The starting design is a 69-residue minibinder that lays an acidic N-terminal loop and its first and third helices against an arginine-rich face of its target, the dTTP/UTP pyrophosphatase of an Elusimicrobiota bacterium.

Target sequence: MKASHPPLILASASPRRRSLLKRLGVPFRVVPSRASESTRQRDPRRLVVELALRKALSVARRHPRSAVLGADTIVFSRGEVIVKPRSHADSLRILRRINDCWHRVYTGVALALDGGRLSFTECALSRVRARRLSEAELRSLAGKHLDKAGGYAVQDRRDPFIKRVSGDHDNVVGLPMRAVRRLWRKALDARRAGAALRRKPAAG

Starting binder sequence: MSDEDELVEEEELRELMARAGVRAPISPAAAVRRMNSGTPRGREAKRLFDRADDFGDAAALRRALEILS

The two are predicted to dock like this:
Amino acid sequence: MKASHPPLILASASPRRRSLLKRLGVPFRVVPSRASESTRQRDPRRLVVELALRKALSVARRHPRSAVLGADTIVFSRGEVIVKPRSHADSLRILRRINDCWHRVYTGVALALDGGRLSFTECALSRVRARRLSEAELRSLAGKHLDKAGGYAVQDRRDPFIKRVSGDHDNVVGLPMRAVRRLWRKALDARRAGAALRRKPAAG
Amino acid sequence: MSDEDELVEEEELRELMARAGVRAPISPAAAVRRMNSGTPRGREAKRLFDRADDFGDAAALRRALEILS
């Protein structure tokens, strides 16, 4: 049994986040959060961090010996916070709004330790340019990705919707792995600092 | 930090300038380079750029371009 790091929990049911988190190379379990996503926060950076932390803490309270990773993603287009589409019609509305436009993808990530007594947070932003699609192409895409903010998924080289990404591409896929690696590093450093303190000679 | 920051692209700036009816006192390429510099002024201009995009605030965009000049 490896005891060099805490067990890791992903507090998200997203298959894309699960798949991306595998790249960290650390075994983990999935325990989806049931935390409320209701918020009065209008600043997209603070919004996603608040919700990511809420999700991580909701799971961490029941798992005090684990590091719990929470995440929250929105699409932000010309002042509108765009979450997961509520319906096929809402998906089409969202796709029309971002068609042939730049938009921003914000993801908050939070890593909660010690039942939430210690936590680290970060916000990732990517700027995304959608291609110009015809109405027929938009209708064909609508409804396929109701489980993701913005109602689209960045796929392989056959995804015709996304033209360009500036920033962490993994953020647009589902989880900003650059930020996740930084948070994981912080958790490892905090654990090592704790271990070093336990080995410290008695202070005179 | 700067290699992790998203960059505003020249096309993005030109499109917002056209939409807002705003002209830059410097070239769009120079403005984008300065906006993306990682300096406090560049970061402030980036926030103003986003505000202009979010609210149709042409004055915010002019202010962003002014502080980059």

All structures and binding effects described here are predicted by computation, and none has been measured.

The binder's loop runs past the target's L125, R164 and S166. Helix 1 presents E11, E12 and E15 to the region around the target's W102, R127 and R129, while helix 3 gathers D50, D53 and D54 around the target's R104. Each new design is made from, and compared with, the best so far, called the reference. At first this is the starting design.

What happens when E12S puts a small, neutral side chain in the binder's helix 1?

Computed binding goes down sharply. In the reference, E12 rests against the target's W102 and forms a salt bridge with its R127. Serine has neither the reach nor the charge, a likely reason why this design finds no reliable pose.

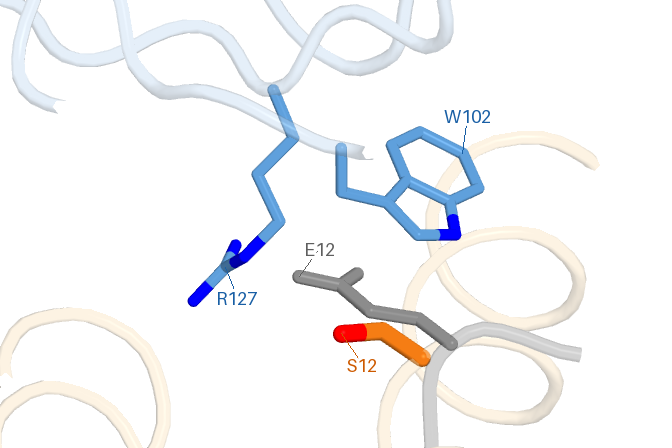
The binder's E12S edit beside target W102 and R127, with the old side chain gray, the new one orange and target residues blue. Throughout, dashed lines are the polar contacts of just the one model drawn; some don't hold up in repeat predictions, and the text doesn't count them.

How does L7E, in the binder's N-terminal loop, fare?

The predicted effect is strongly negative, and the binder can no longer be placed with confidence. L7 hydrogen-bonds to the target's S166 through its backbone, which glutamate could also do, so the contacts do not explain the loss.

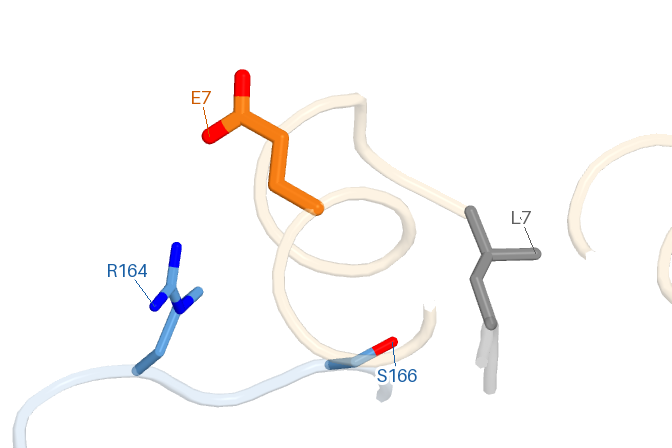
The L7E edit laid onto the reference pose, with target R164 and S166.

What does E12R, a charge reversal in helix 1, do?

It sends computed binding far down, leaving no dependable pose. The edit replaces the acidic partner of the target's R127 with another arginine, which probably turns an attraction into a repulsion.

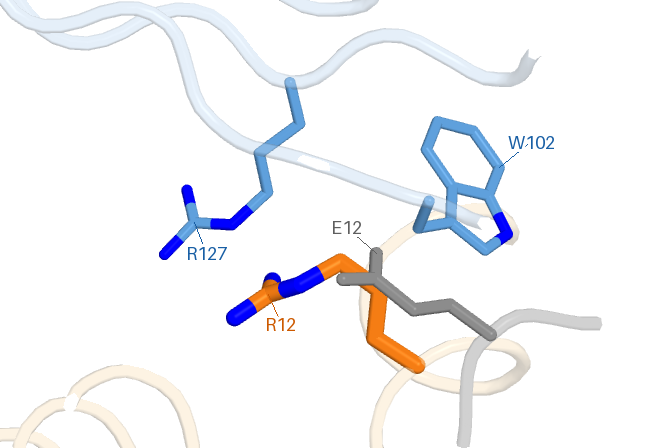
The E12R edit, shown with target W102 and R127.

What follows from E11L, one position earlier in the same helix?

Computed binding drops steeply. The binder's E11 forms a salt bridge with the target's R129, and leucine, being nonpolar, cannot. That lost pairing is a plausible cause, though the new pose is too uncertain to show where leucine would lie.

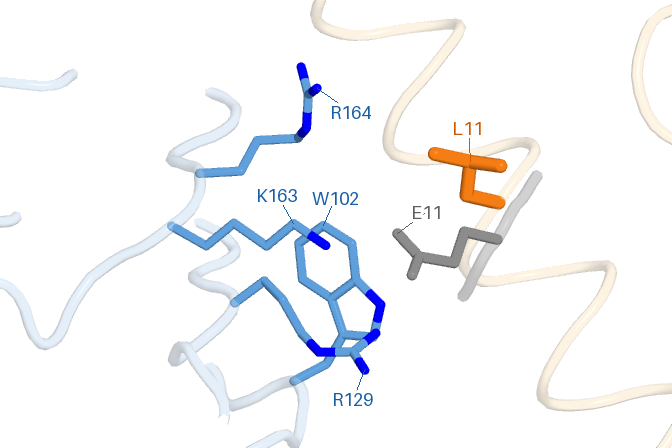
The E11L edit among target W102, R129, K163 and R164.

How does the design respond to K46G, which removes a side chain from helix 3?

The predicted effect is negative. The binder's K46 lies against the target's R127, whereas glycine makes no lasting contact, and the binder's E6 and V8 also stop packing on that arginine. Binder D5 gains a salt bridge to target R182 but comes near the like-charged target D168. Lost packing may be responsible, as may glycine's tendency to loosen a helix.

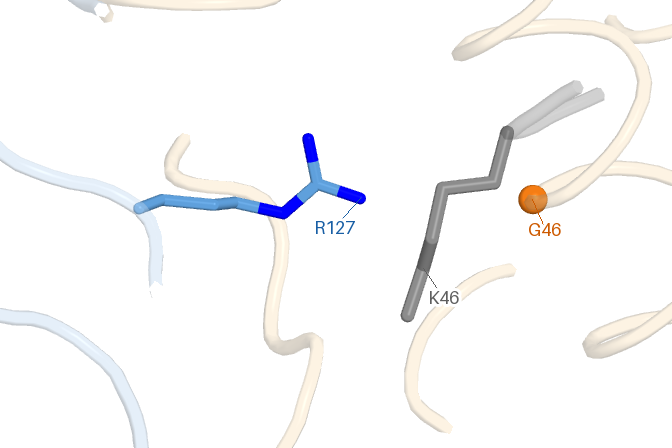
The K46G edit next to target R127.

What comes of placing an aromatic ring in helix 1 with E12F?

Computed binding falls a long way, and no trustworthy pose emerges. Phenylalanine could in principle stack on the target's W102, but that possibility apparently does not make up for the salt bridge to target R127. The starting design remains the reference.

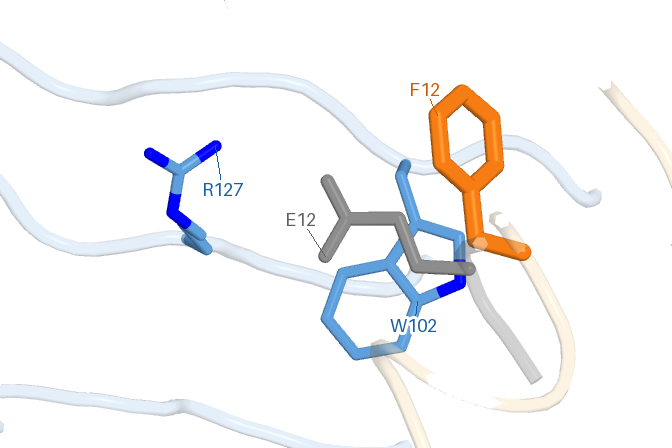
The E12F edit laid onto the reference pose, with target W102 and R127.

What is the effect of E11D, which shortens an acidic side chain in helix 1 by one carbon?

Computed binding goes up. Aspartate keeps the salt bridge to the target's R129 and adds both packing and a hydrogen bond with its W102. The shorter side chain seems to hold the carboxylate where it can serve both partners, which leucine could not do.

Helix 3 gains contacts too: binder D50 makes a backbone hydrogen bond to target R104, binder D53 packs against that arginine, and binder D54 hydrogen-bonds to target Y106. Binder E6 loses its packing on target R127. E11D is carried forward in the new reference.

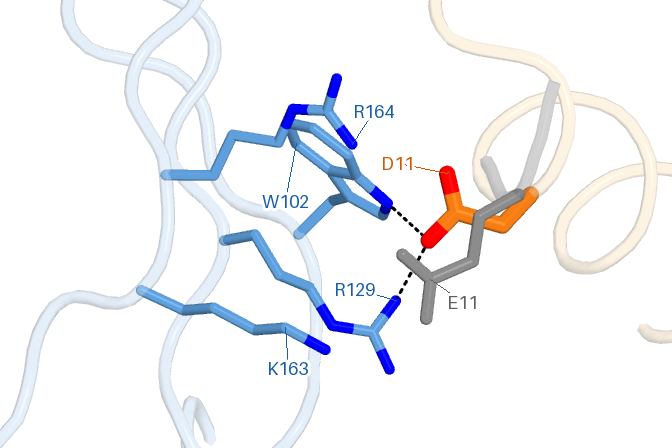
The E11D edit among target W102, R129, K163 and R164.

And what of D54E, which lengthens an acidic side chain in helix 3 by one carbon?

The predicted effect is positive. Like aspartate, glutamate pairs with the target's R104 and both touches and hydrogen-bonds to its Y106. It leaves target F76 and reaches target P44 and R45, forming a salt bridge with the latter. Bridging two arginines appears to outweigh the approach to the target's negatively charged D43.

Elsewhere, binder E12 gains packing on target R127, and binder E15 gains contact with target C101 and a hydrogen bond to the backbone of target W102. Binder D50 loses its backbone hydrogen bond, and binder F55 leaves target P44. The reference now carries E11D and D54E.

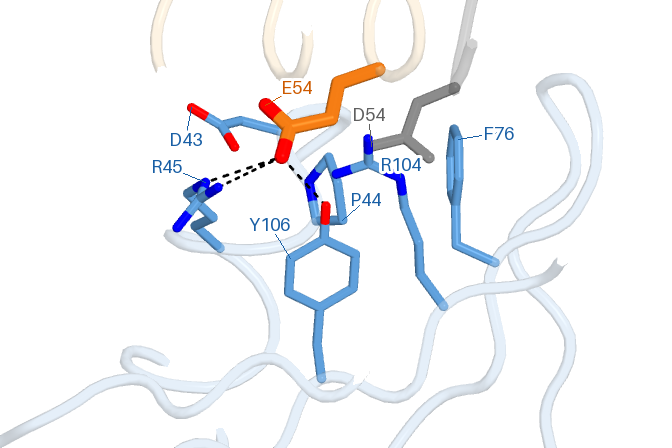
The D54E edit with target D43, P44, R45, F76, R104 and Y106.

Where does E9I, in the N-terminal loop, take the design?

Computed binding ends up far below the reference, with no reliable pose. The binder's E9 lies against the target's W102 and R164 and forms a salt bridge with the arginine. Isoleucine offers neither charge nor side-chain hydrogen bonds, so the loss of a polar partner for that arginine may be the cause.

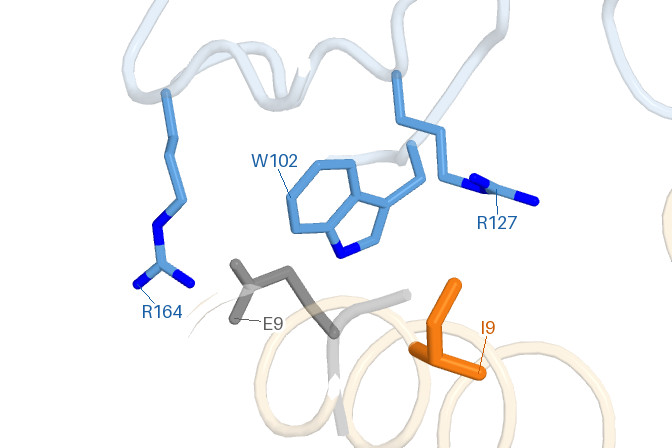
The E9I edit near target W102, R127 and R164.

What changes when D53W brings a large ring system into helix 3?

Computed binding goes down. Tryptophan keeps aspartate's contact with the target's R104 and also reaches its W102, but gives up the salt bridge to that arginine. New contacts appear elsewhere, including a salt bridge from binder E12 to target R104 and packing of binder E54 on target F76. Charge at this position seems to be worth more than the added surface.

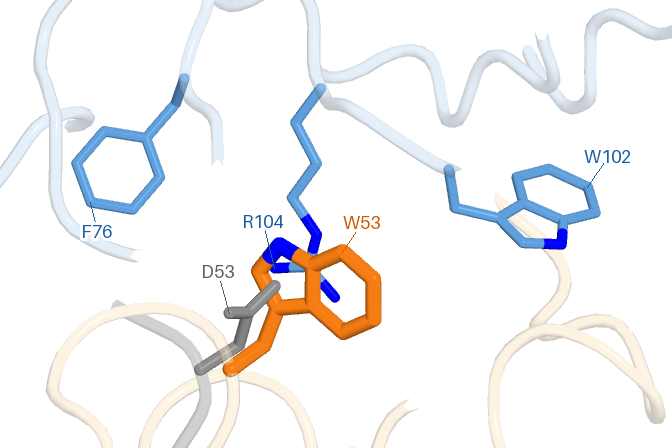
The D53W edit with target F76, W102 and R104.

How does E15D, another shortening of an acid in helix 1, turn out?

Its predicted effect is negative. The binder's E15 nestles against the target's C101 and W102, hydrogen-bonds to that tryptophan's backbone and pairs with target R129. Aspartate holds none of these steadily, presumably because it falls short. The same substitution can thus have opposite effects one helical turn apart.

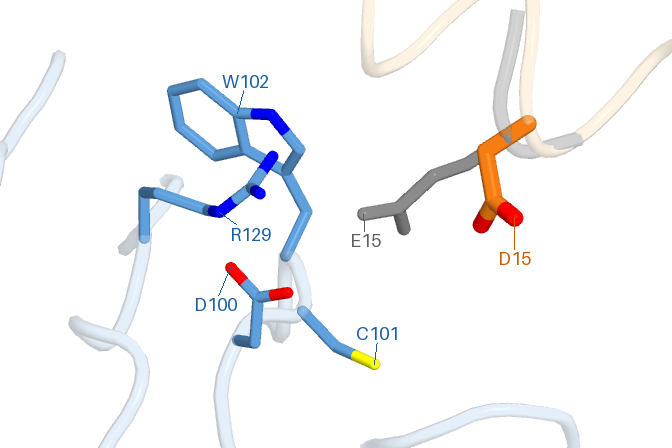
The E15D edit beside target D100, C101, W102 and R129.

What results when E12A trims a helix 1 side chain to a methyl group?

There is a large fall in computed binding. Alanine still touches the target's W102 but loses both the packing and the salt bridge with its R127, and the pose shifts. Binder V8 meets target W102, while binder E6 loses target L125 and R127, and binder L7 loses its hydrogen bond to target S166. This suggests that E12 also helps hold the loop in register.

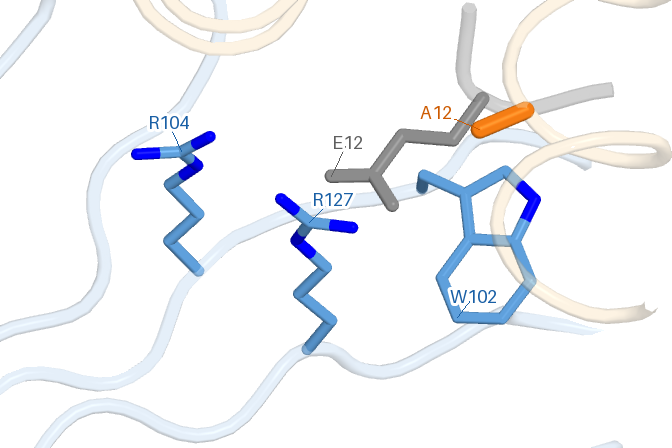
The E12A edit with target W102, R104 and R127.

What does F49H, an exchange of rings in helix 3, bring?

Computed binding decreases. Both phenylalanine and histidine only graze the target's R104 and R127, and binder E12 actually gains a salt bridge to target R104. The contacts leave this result unexplained.

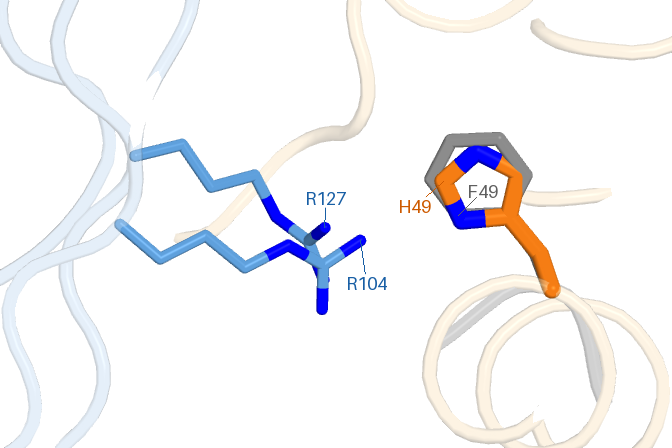
The F49H edit, shown with target R104 and R127.

How does E9Q, which turns an acid in the loop into an amide, compare with the reference?

Computed binding is about unchanged. Glutamine stays against the target's W102 and trades the salt bridge with its R164 for hydrogen bonds to target R164 and S166. Taken with E9I, this suggests that the position needs a polar side chain but can do without a charge. The edit is not carried forward.

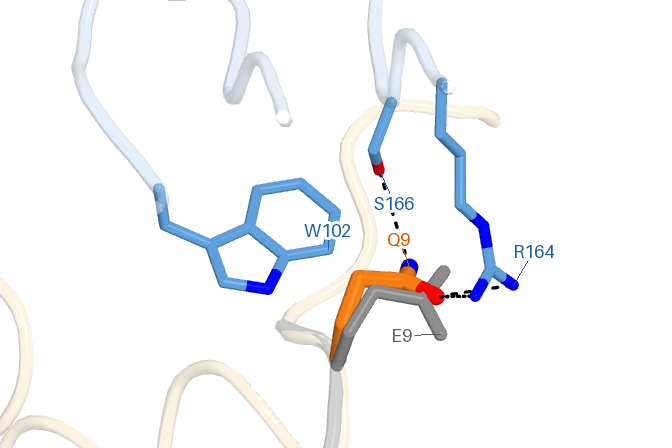
The E9Q edit near target W102, R164 and S166.

What does E12F do in a binder that already carries E11D and D54E?

The predicted effect is again strongly negative, with no convincing placement on the target. The reference's E12 packs against target W102 and R127 and pairs with the arginine's charge. The contacts gained through the two retained edits apparently cannot compensate for replacing it.

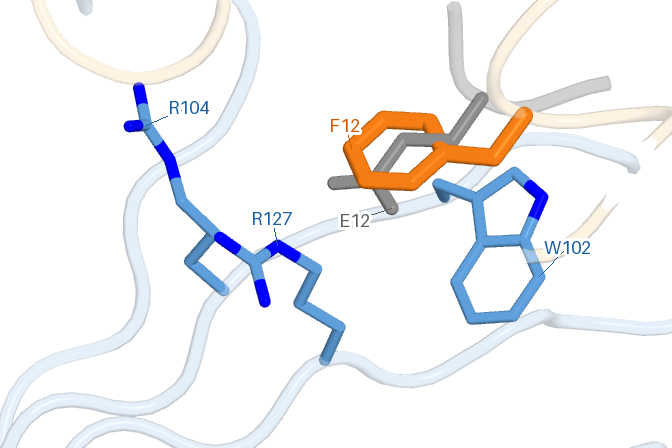
The E12F edit with target W102, R104 and R127.

The best design overall is the starting binder with E11D and D54E. Its computed binding is far above that of the start, and its interface is predicted with confidence.

Final binder sequence: MSDEDELVEEDELRELMARAGVRAPISPAAAVRRMNSGTPRGREAKRLFDRADEFGDAAALRRALEILS

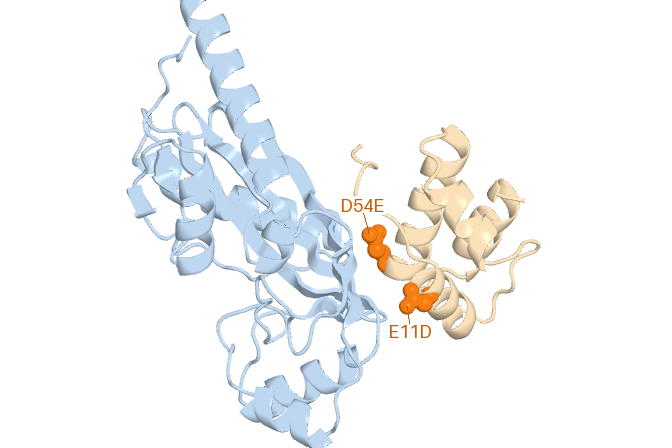
The whole final complex, with the target pale blue, the binder pale orange and the side chains changed by E11D and D54E as orange spheres.

The predictions favor a binder that meets this target's arginines with acidic side chains of well-matched length. In helix 1, that means aspartate at position 11 and glutamate at 15, both engaging target W102 and R129, and glutamate at 12 against target W102 and R127. In helix 3, they favor aspartate at 53 for target R104 and glutamate at 54 to span target R45, R104 and Y106. Binder D50, never edited, pairs with target R45, R104 and R127 in the final model. Position 9 in the binder's loop accepts either glutamate or glutamine beside target R164.

The predictions argue against hydrophobic replacements for the binder's acids at 9, 11, 12 and 53, against small or positive residues at 12, and against shortening the acid at 15. They also favor keeping the binder's L7, K46 and F49 over the alternatives tried. Extra negative charge is no general remedy, as L7E shows: an acid appears to help where its length and position bring it to a particular partner.